A tyrosine projects from a helix of the target, an endonuclease of the Uma2 family (restriction endonuclease fold) from Terriglobus. Beside it lies a shallow stretch of glycine, alanine and serine, bordered by charged residues. Across this site lies a 66-residue, two-helix minibinder. Everything said here about structure and binding comes from computation, not measurement.

Target sequence: MATTVHIPVSEYLRSSYEPDCDYVDGDLEERYLGEEWHSAVQGAISAIFYMHRKEWLLRALPEQRVQVSSTRFRVPDVCVVPSEKPFTGILTDPPVLCVEVLSPEDRFQRVVTRAQEYLHMGVPNIWIIDPKSRECWVLDASGGALPMVDEAFTIPGTPVGLTIADIFEEIDSAPKA

Starting binder: MSEEEEREERIEFIIRIIMMFMSIIRRLREALRSPDDEDDKEEIEALIAQLERNIRRLIRKLEELQ

Here is the predicted structure of the unmutated complex.
């Protein structure tokens, strides 16, 4: 008799992984972290939110697991919450913002599907960034990915304004040989 | 572009990312000298730790490419 390898939610919640994994209906899904380009954008966005935390009143949370449904947990590349809301566990309330940074193995539609899960659980701001082409999208209320052209990312009701150039400032300022 | 040229470009880019993270960590360490409170200090330390983990992963990638 074949034995299933499904993991109950309770086991996932008390386990830790390196790197942290998504959990989808009993199965662990490894995240492709996208090595250099993915790391650059993830780190830059997190640092930018920290440096503006007093003005923007928002905090980026590192390696934050988010429960998107009763049986699904995702680890957004960047997750942002209000500054006054400390969190030390798995986040069950919707973040203010989730950011997904594309990696070479990502198919765009699969990233959009993951972003739609954030929308469904109530996340009001969802950004998708391709670090290689520097193309960006925001998810609209219908779950469509709307391309951004020469605009800053914003979070309505906050002073947030963040361009792709702000994200890549340190990389772009480095001299080329 | 040849495979050798692509590998060299990746190596150069990874070094730039590491330099970027080291620059950000330096700024965060400066912020640690005057944190607003213990929660701010813990937040700064957590971000530094995340960036240091990212640097270690990037160093391992450099070793694979060489």
């Amino acid at each position: 008799m074949a034995t299933t390898v499904h993991i109950p939610v309770s086991e996932y919640l008390r386990s830790s992984y390196e790197p942290d994994c998504d959990y989808v209906d009993g199965d662990l899904e490894e995240r492709y972290l996208g090595e250099e380009w993915h790391s650059a954008v993830q780190g830059a966005i997190s640092a930018i939110f920290y440096m503006h935390r007093k003005e923007w009143l928002l905090r980026a949370l590192p390696e934050q697991r988010v429960q998107v449904s009763s049986t699904r947990f995702r680890v957004p590349d960047v997750c942002v919450v209000p500054s006054e809301k400390p969190f030390t566990g798995i986040l069950t309330d919707p973040p203010v913002l989730c950011v997904e940074v594309l990696s070479p193995e990502d198919r765009f539609q699969r990233v959009v599907t993951r972003a739609q899960e954030y929308l469904h659980m109530g996340v009001p701001n969802i950004w998708i960034i391709d670090p290689k082409s520097r193309e960006c999208w925001v998810l609209d209320a219908s779950g469509g990915a709307l391309p951004m052209v020469d605009e800053a990312f914003t979070i309505p009701g906050t002073p947030v304004g963040l361009t792709i150039a702000d994200i890549f400032e340190e990389i772009d300022s480095a001299p080329k040989a | 572009m040849s495979e050798e040229e692509e590998r060299e470009e990746r190596i150069e880019f990874i070094i730039r990312i590491i330099m970027m993270f080291m620059s950000i960590i330096r700024r965060l360490r400066e912020a640690l000298r005057s944190p607003d409170d213990e929660d701010d200090k813990e937040e700064i330390e957590a971000l530094i730790a995340q960036l240091e983990r990212n640097i270690r992963r990037l160093i391992r990638k450099l070793e694979e490419l060489q």

Each candidate makes substitutions in the binder and is compared with the baseline, the best design up to that point.

The first candidate is Asp36→Asn + Asn54→Gln. Asp36, in the loop, forms a salt bridge with target Lys54, while Asn54, on helix 2, grazes target Ser39 and Gln42. Predicted affinity is similar to the baseline's, and neither substitution is kept. Asn36 hydrogen-bonds to target Lys54, and Gln54 to target Gln42. The new bond may offset the weakened charge pairing.

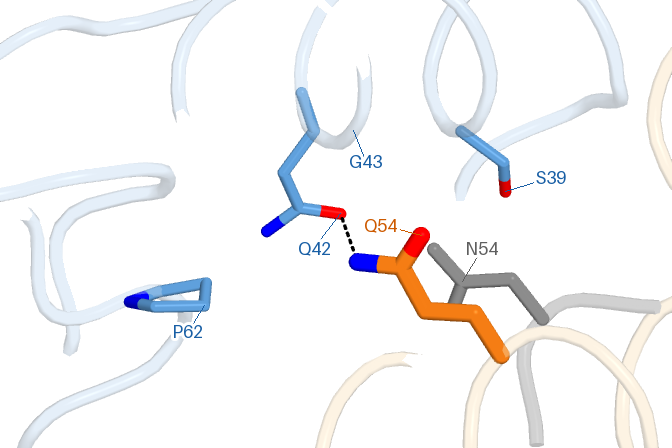
Asn54→Gln near target Ser39 and Gln42, with the old side chain gray, the new one orange and target residues blue. In every panel, a dashed line is a polar contact in that particular model; some don't hold up in repeat predictions, and the text doesn't count them.

Next comes Arg16→Tyr + Leu47→Val. Arg16, on helix 1, rests against target Lys176, and Leu47, on helix 2, against target Ser46 and Tyr50. The pair is a predicted loser for binding and is dropped. No reliable pose emerges, so contacts cannot explain the result, though valine is shorter than leucine and less suited to a helix.

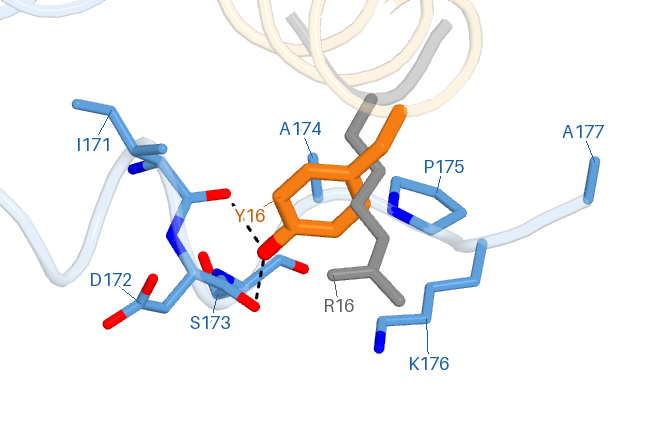
Arg16→Tyr beside target residues Ile171 to Ala177.

In Leu51→Tyr + Asn54→Gln, both original helix 2 residues only skim the target, Leu51 at Gly43 and Asn54 at Ser39 and Gln42. Modelled binding is much stronger, and this becomes the baseline. Tyr51 lies on target Gly43 and hydrogen-bonds to the backbone there and at Ala47. Gln54 bonds to target Ser39 and Glu63. Glycine leaves room for a ring and exposes backbone to a hydroxyl. Since Gln54 brought no net gain earlier, tyrosine probably matters more, though it is not tested alone.

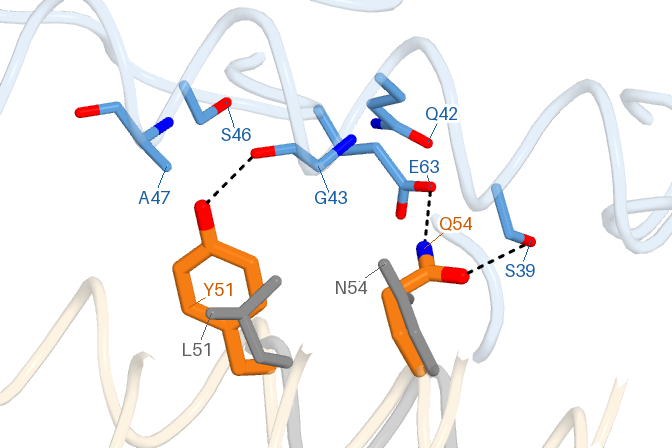
Leu51→Tyr + Asn54→Gln against target Ser39, Gly43, Ala47 and Glu63.

Arg10→Lys + Arg27→Asp alters helix 1, where Arg10 makes a salt bridge with target Glu36 and Arg27 brushes target Met51 and Glu170. According to the structural model, binding decreases sharply, so the baseline stands. Lys10 touches target Glu36 without the salt bridge, and Asp27 has no lasting contact. Lysine may lack the reach of arginine's guanidinium group, and an acid near target Glu170 could add repulsion.

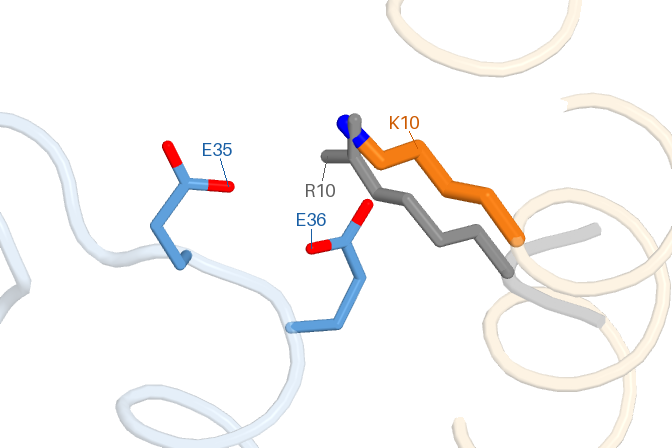
Arg10→Lys beside target Glu35 and Glu36.

Met19→Val + Ala46→Ile changes both helices. Met19 lies along the target's tail at Pro175, Lys176 and Ala177, while Ala46 has no consistent partner. This variant is expected to bind more tightly and becomes the baseline. Val19 retains target Pro175 and Ala177, and Ile46 reaches target Phe87, as does the binder's Glu43. Covering that aromatic ring is a plausible source of the gain.

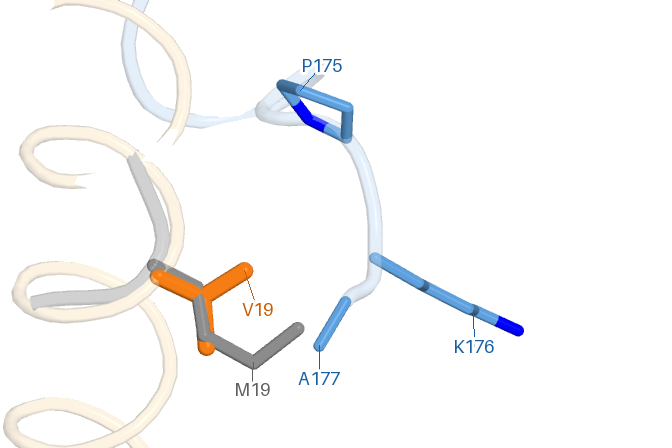
Met19→Val beside target Pro175, Lys176 and Ala177.

Now consider Phe13→Val + Arg57→Lys. Phe13, on helix 1, contacts target Glu36, Trp37, Ala40 and Ile171. Arg57, on helix 2, pairs with target Glu18 and Glu63 and leans on Leu33. Predicted binding is greatly reduced, and the pair is set aside. Val13 keeps only target Trp37, and Lys57 holds nothing steadily. Valine seems too small to span the patch, and positive charge alone apparently does not replace arginine.

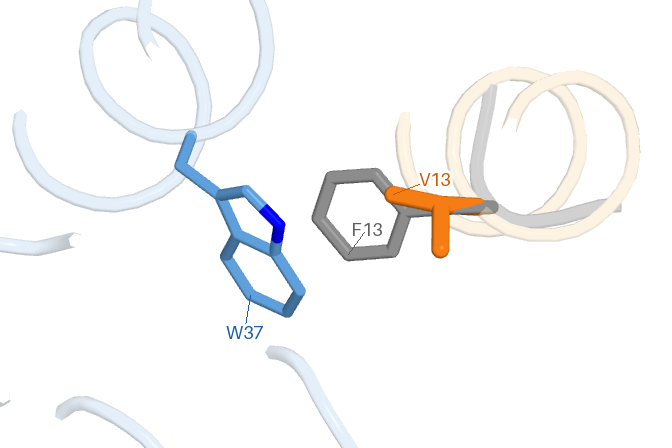
Phe13→Val near target Trp37, with the old binder overlaid on the new pose.

Arg10→Trp + Tyr51→Phe replaces an arginine now bridging target Glu35 and Glu36, and the tyrosine bonded to the backbone of target Gly43 and Ala47. Computed affinity is far below the baseline's, and neither substitution stays. The model finds no dependable pose. Tryptophan cannot form the salt bridges and phenylalanine lacks the hydroxyl, so either loss could be responsible.

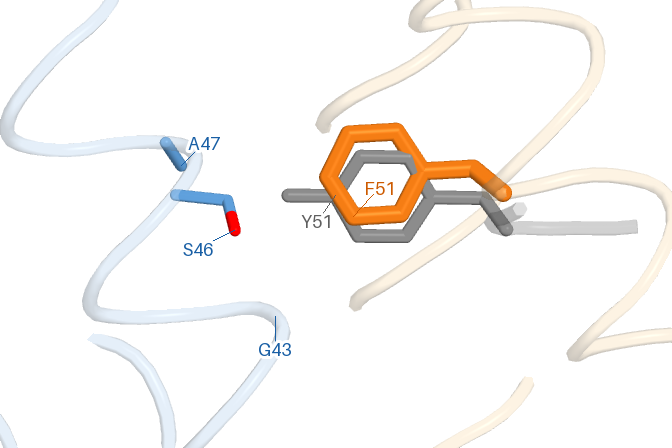
Tyr51→Phe near target Gly43, Ser46 and Ala47.

With Asp36→Glu + Leu47→Phe, the loop aspartate has no stable contact in the current baseline, and Leu47 sits against target Tyr50 and Pro62. The prediction makes this pair a loser, and it is discarded. The binder's new glutamate pairs with target Lys54, and Phe47 adds target Ser46 and Ala60. However, Phe13 loses target Ala40 and Val19 loses target Ala177. The bulkier ring may shift the binder, costing it packing elsewhere.

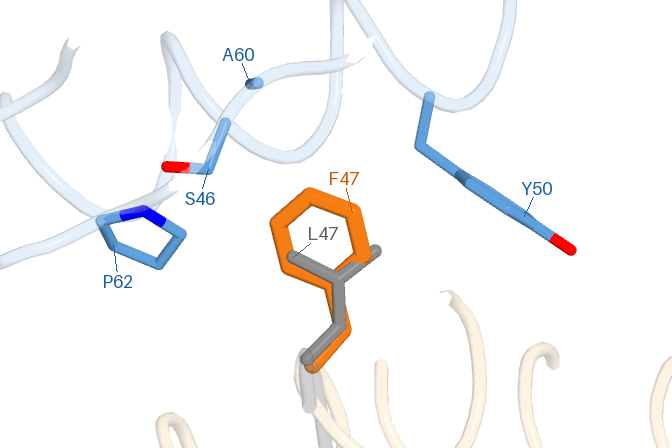
Leu47→Phe among target Ser46, Tyr50, Ala60 and Pro62.

The next candidate is Met20→Trp + Asp39→Leu. Met20, on helix 1, touches target Ala44, Ile171 and Ala174, while Asp39, early in helix 2, has no regular partner. Predicted binding is stronger, and both substitutions enter the baseline. Trp20 keeps methionine's contacts and adds target Glu170, and Leu39 settles against target Glu84 and Phe87. Both plausibly bury more nonpolar surface, but their contributions cannot be separated.

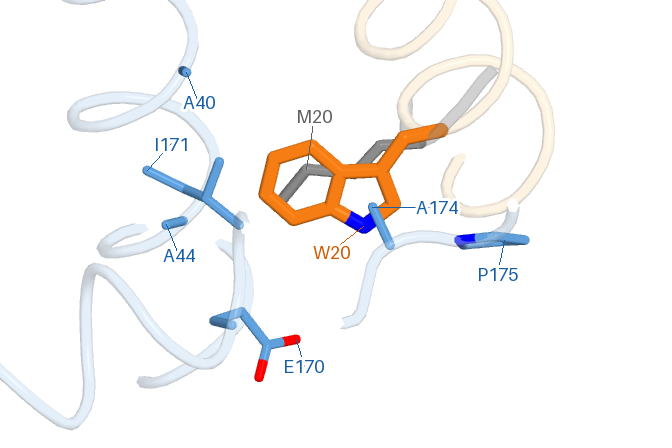
Met20→Trp among target Ala44, Glu170, Ile171 and Ala174.

Glu42→Gly + Gln50→Asn shortens helix 2 side chains. Glu42 lies on target Phe87, while Gln50 contacts target Pro62 and hydrogen-bonds to Glu63. In the model, binding is essentially unaffected, and the baseline is retained. Gly42 hardly reaches target Phe87, but Asn50 preserves the Pro62 contact and Glu63 bond and also bonds to target Gln42. Either amide seems able to serve this polar edge.

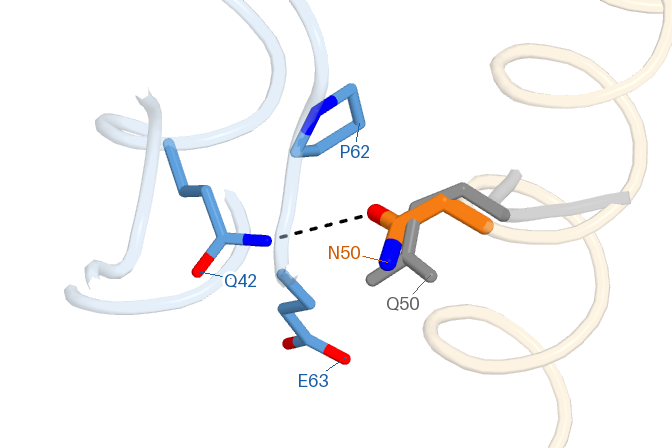
Gln50→Asn near target Gln42, Pro62 and Glu63.

Leu47→Phe + Leu58→Lys exchanges the helix 2 leucines resting, respectively, on target Tyr50 and Pro62 and on target Glu36. The variant is expected to bind far less tightly and is not kept. No trustworthy pose is available to show why. Phe47 also appeared in a milder loss, so Lys58 may add a penalty despite the nearby acid.

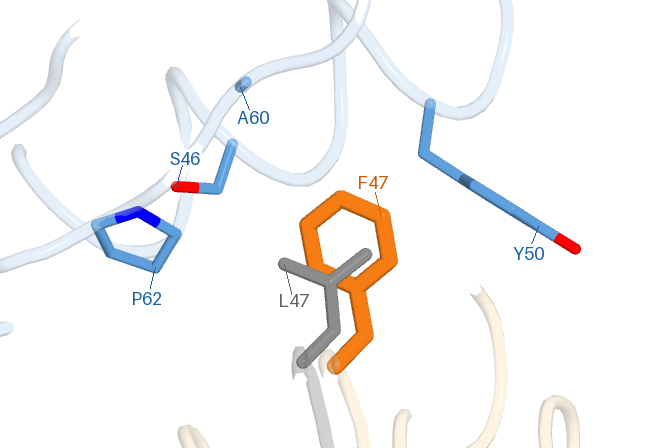
Leu47→Phe near target Ser46, Tyr50, Ala60 and Pro62.

In Ile14→Phe + Leu47→Arg, the helix 1 isoleucine starts against target Glu36, and the leucine against target Tyr50 and Pro62. Modelled binding is heavily reduced, leaving the baseline in place. The binder adopts a different pose, with Phe14 making no steady contact and Arg47 meeting target Phe108 and Glu135. The original nonpolar seat probably accommodates a charge poorly.

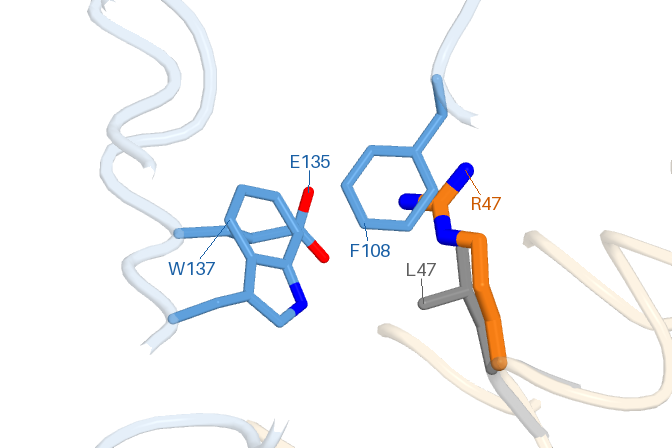
Leu47→Arg near target Phe108, Glu135 and Trp137, with the old binder overlaid on the new pose.

Ile17→Tyr + Tyr51→Ile acts on the target's shallow helix face, where Ile17 covers Ala40 and Tyr51 bonds to the backbone of Gly43 and Ala47. Predicted affinity is much lower, and the pair is dropped. Tyr17 extends to target Glu170, Ile171 and the Ile167 backbone, but Trp20 loses target Ile171. Ile51 touches target Gly43 without hydrogen bonds. Crowding of Trp20 and the missing hydroxyl may both contribute.

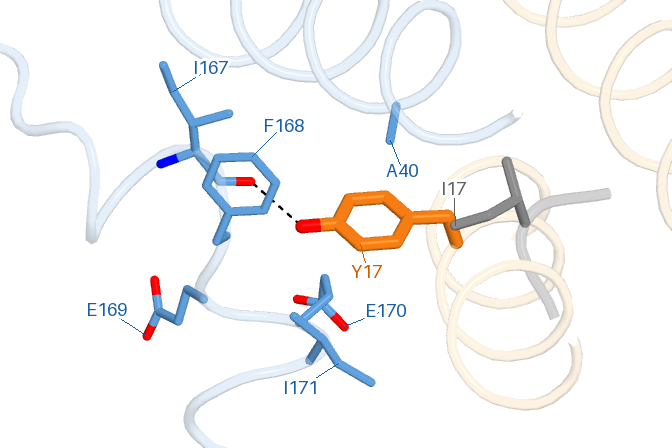
Ile17→Tyr near target Ala40, Ile167, Glu170 and Ile171.

Phe13→Trp + Phe21→Ile resizes helix 1 residues. Phe13 contacts target Glu36, Trp37 and Ile171, and Phe21 covers target Ser39 and Gly43. This is a heavy loser by prediction and is not carried forward. Without a credible pose the cause is uncertain: tryptophan may overfill its site, or isoleucine may cover the flat glycine surface poorly.

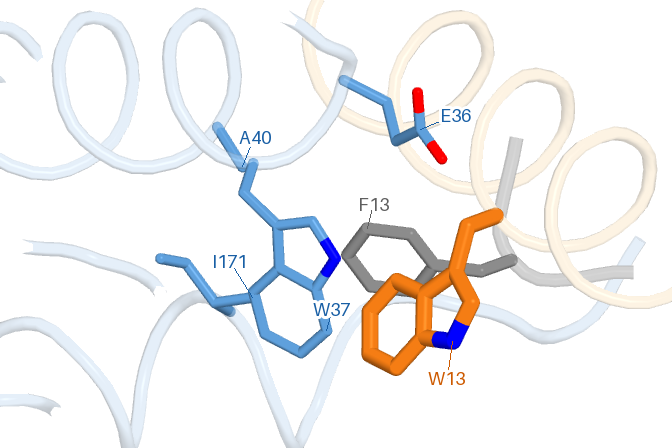
Phe13→Trp near target Glu36, Trp37, Ala40 and Ile171.

Arg10→Leu + Asp37→Trp replaces charged residues. Arg10 pairs with target Glu35 and Glu36, and the loop's Asp37 with target Arg59. Computed binding is much weaker, so the baseline holds. Leu10 merely rests on target Glu36, Trp37 of the binder finds no steady partner, and Leu39 loses target Glu84 and Phe87. Nonpolar side chains appear to be poor substitutes for these salt bridges.

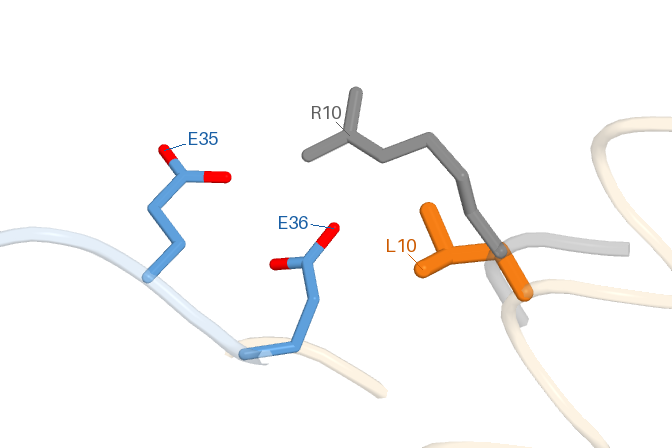
Arg10→Leu beside target Glu35 and Glu36.

The best design overall carries Met19→Val + Met20→Trp + Asp39→Leu + Ala46→Ile + Leu51→Tyr + Asn54→Gln. It is predicted to bind far better than the starting binder, with a confidently modelled interface.

Final binder: MSEEEEREERIEFIIRIIVWFMSIIRRLREALRSPDDELDKEEIEILIAQYERQIRRLIRKLEELQ

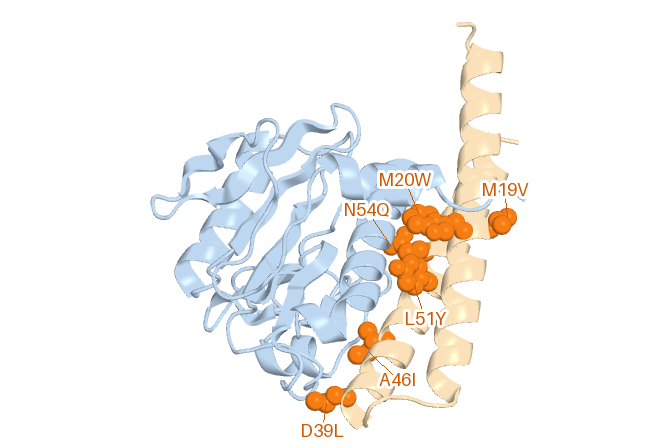
The final complex, with the target pale blue, the binder pale orange and side chains that differ from the start as orange spheres.

For this target, the predictions favor aromatic residues over the shallow center. At binder position 51 that means tyrosine, whose hydroxyl can reach the backbone around target Gly43 and Ala47. Phe13, Trp20 and Phe21 extend the packing toward target Trp37, Ile171 and Ser39. Aliphatic side chains suit positions 39 and 46, over target Phe87, and leucine is preferred at 47, beside target Tyr50.

Around the edge, the predictions favor arginine at binder positions 10 and 57, facing the target's glutamates, an acid at 37 facing target Arg59, and amides at 50 and 54 near target Glu63. They disfavor replacing those arginines, even with lysine, removing the hydroxyl at 51, resizing Phe13, and changing the size or charge of Leu47. Because every substitution is tested with a partner, each single-position preference remains an inference.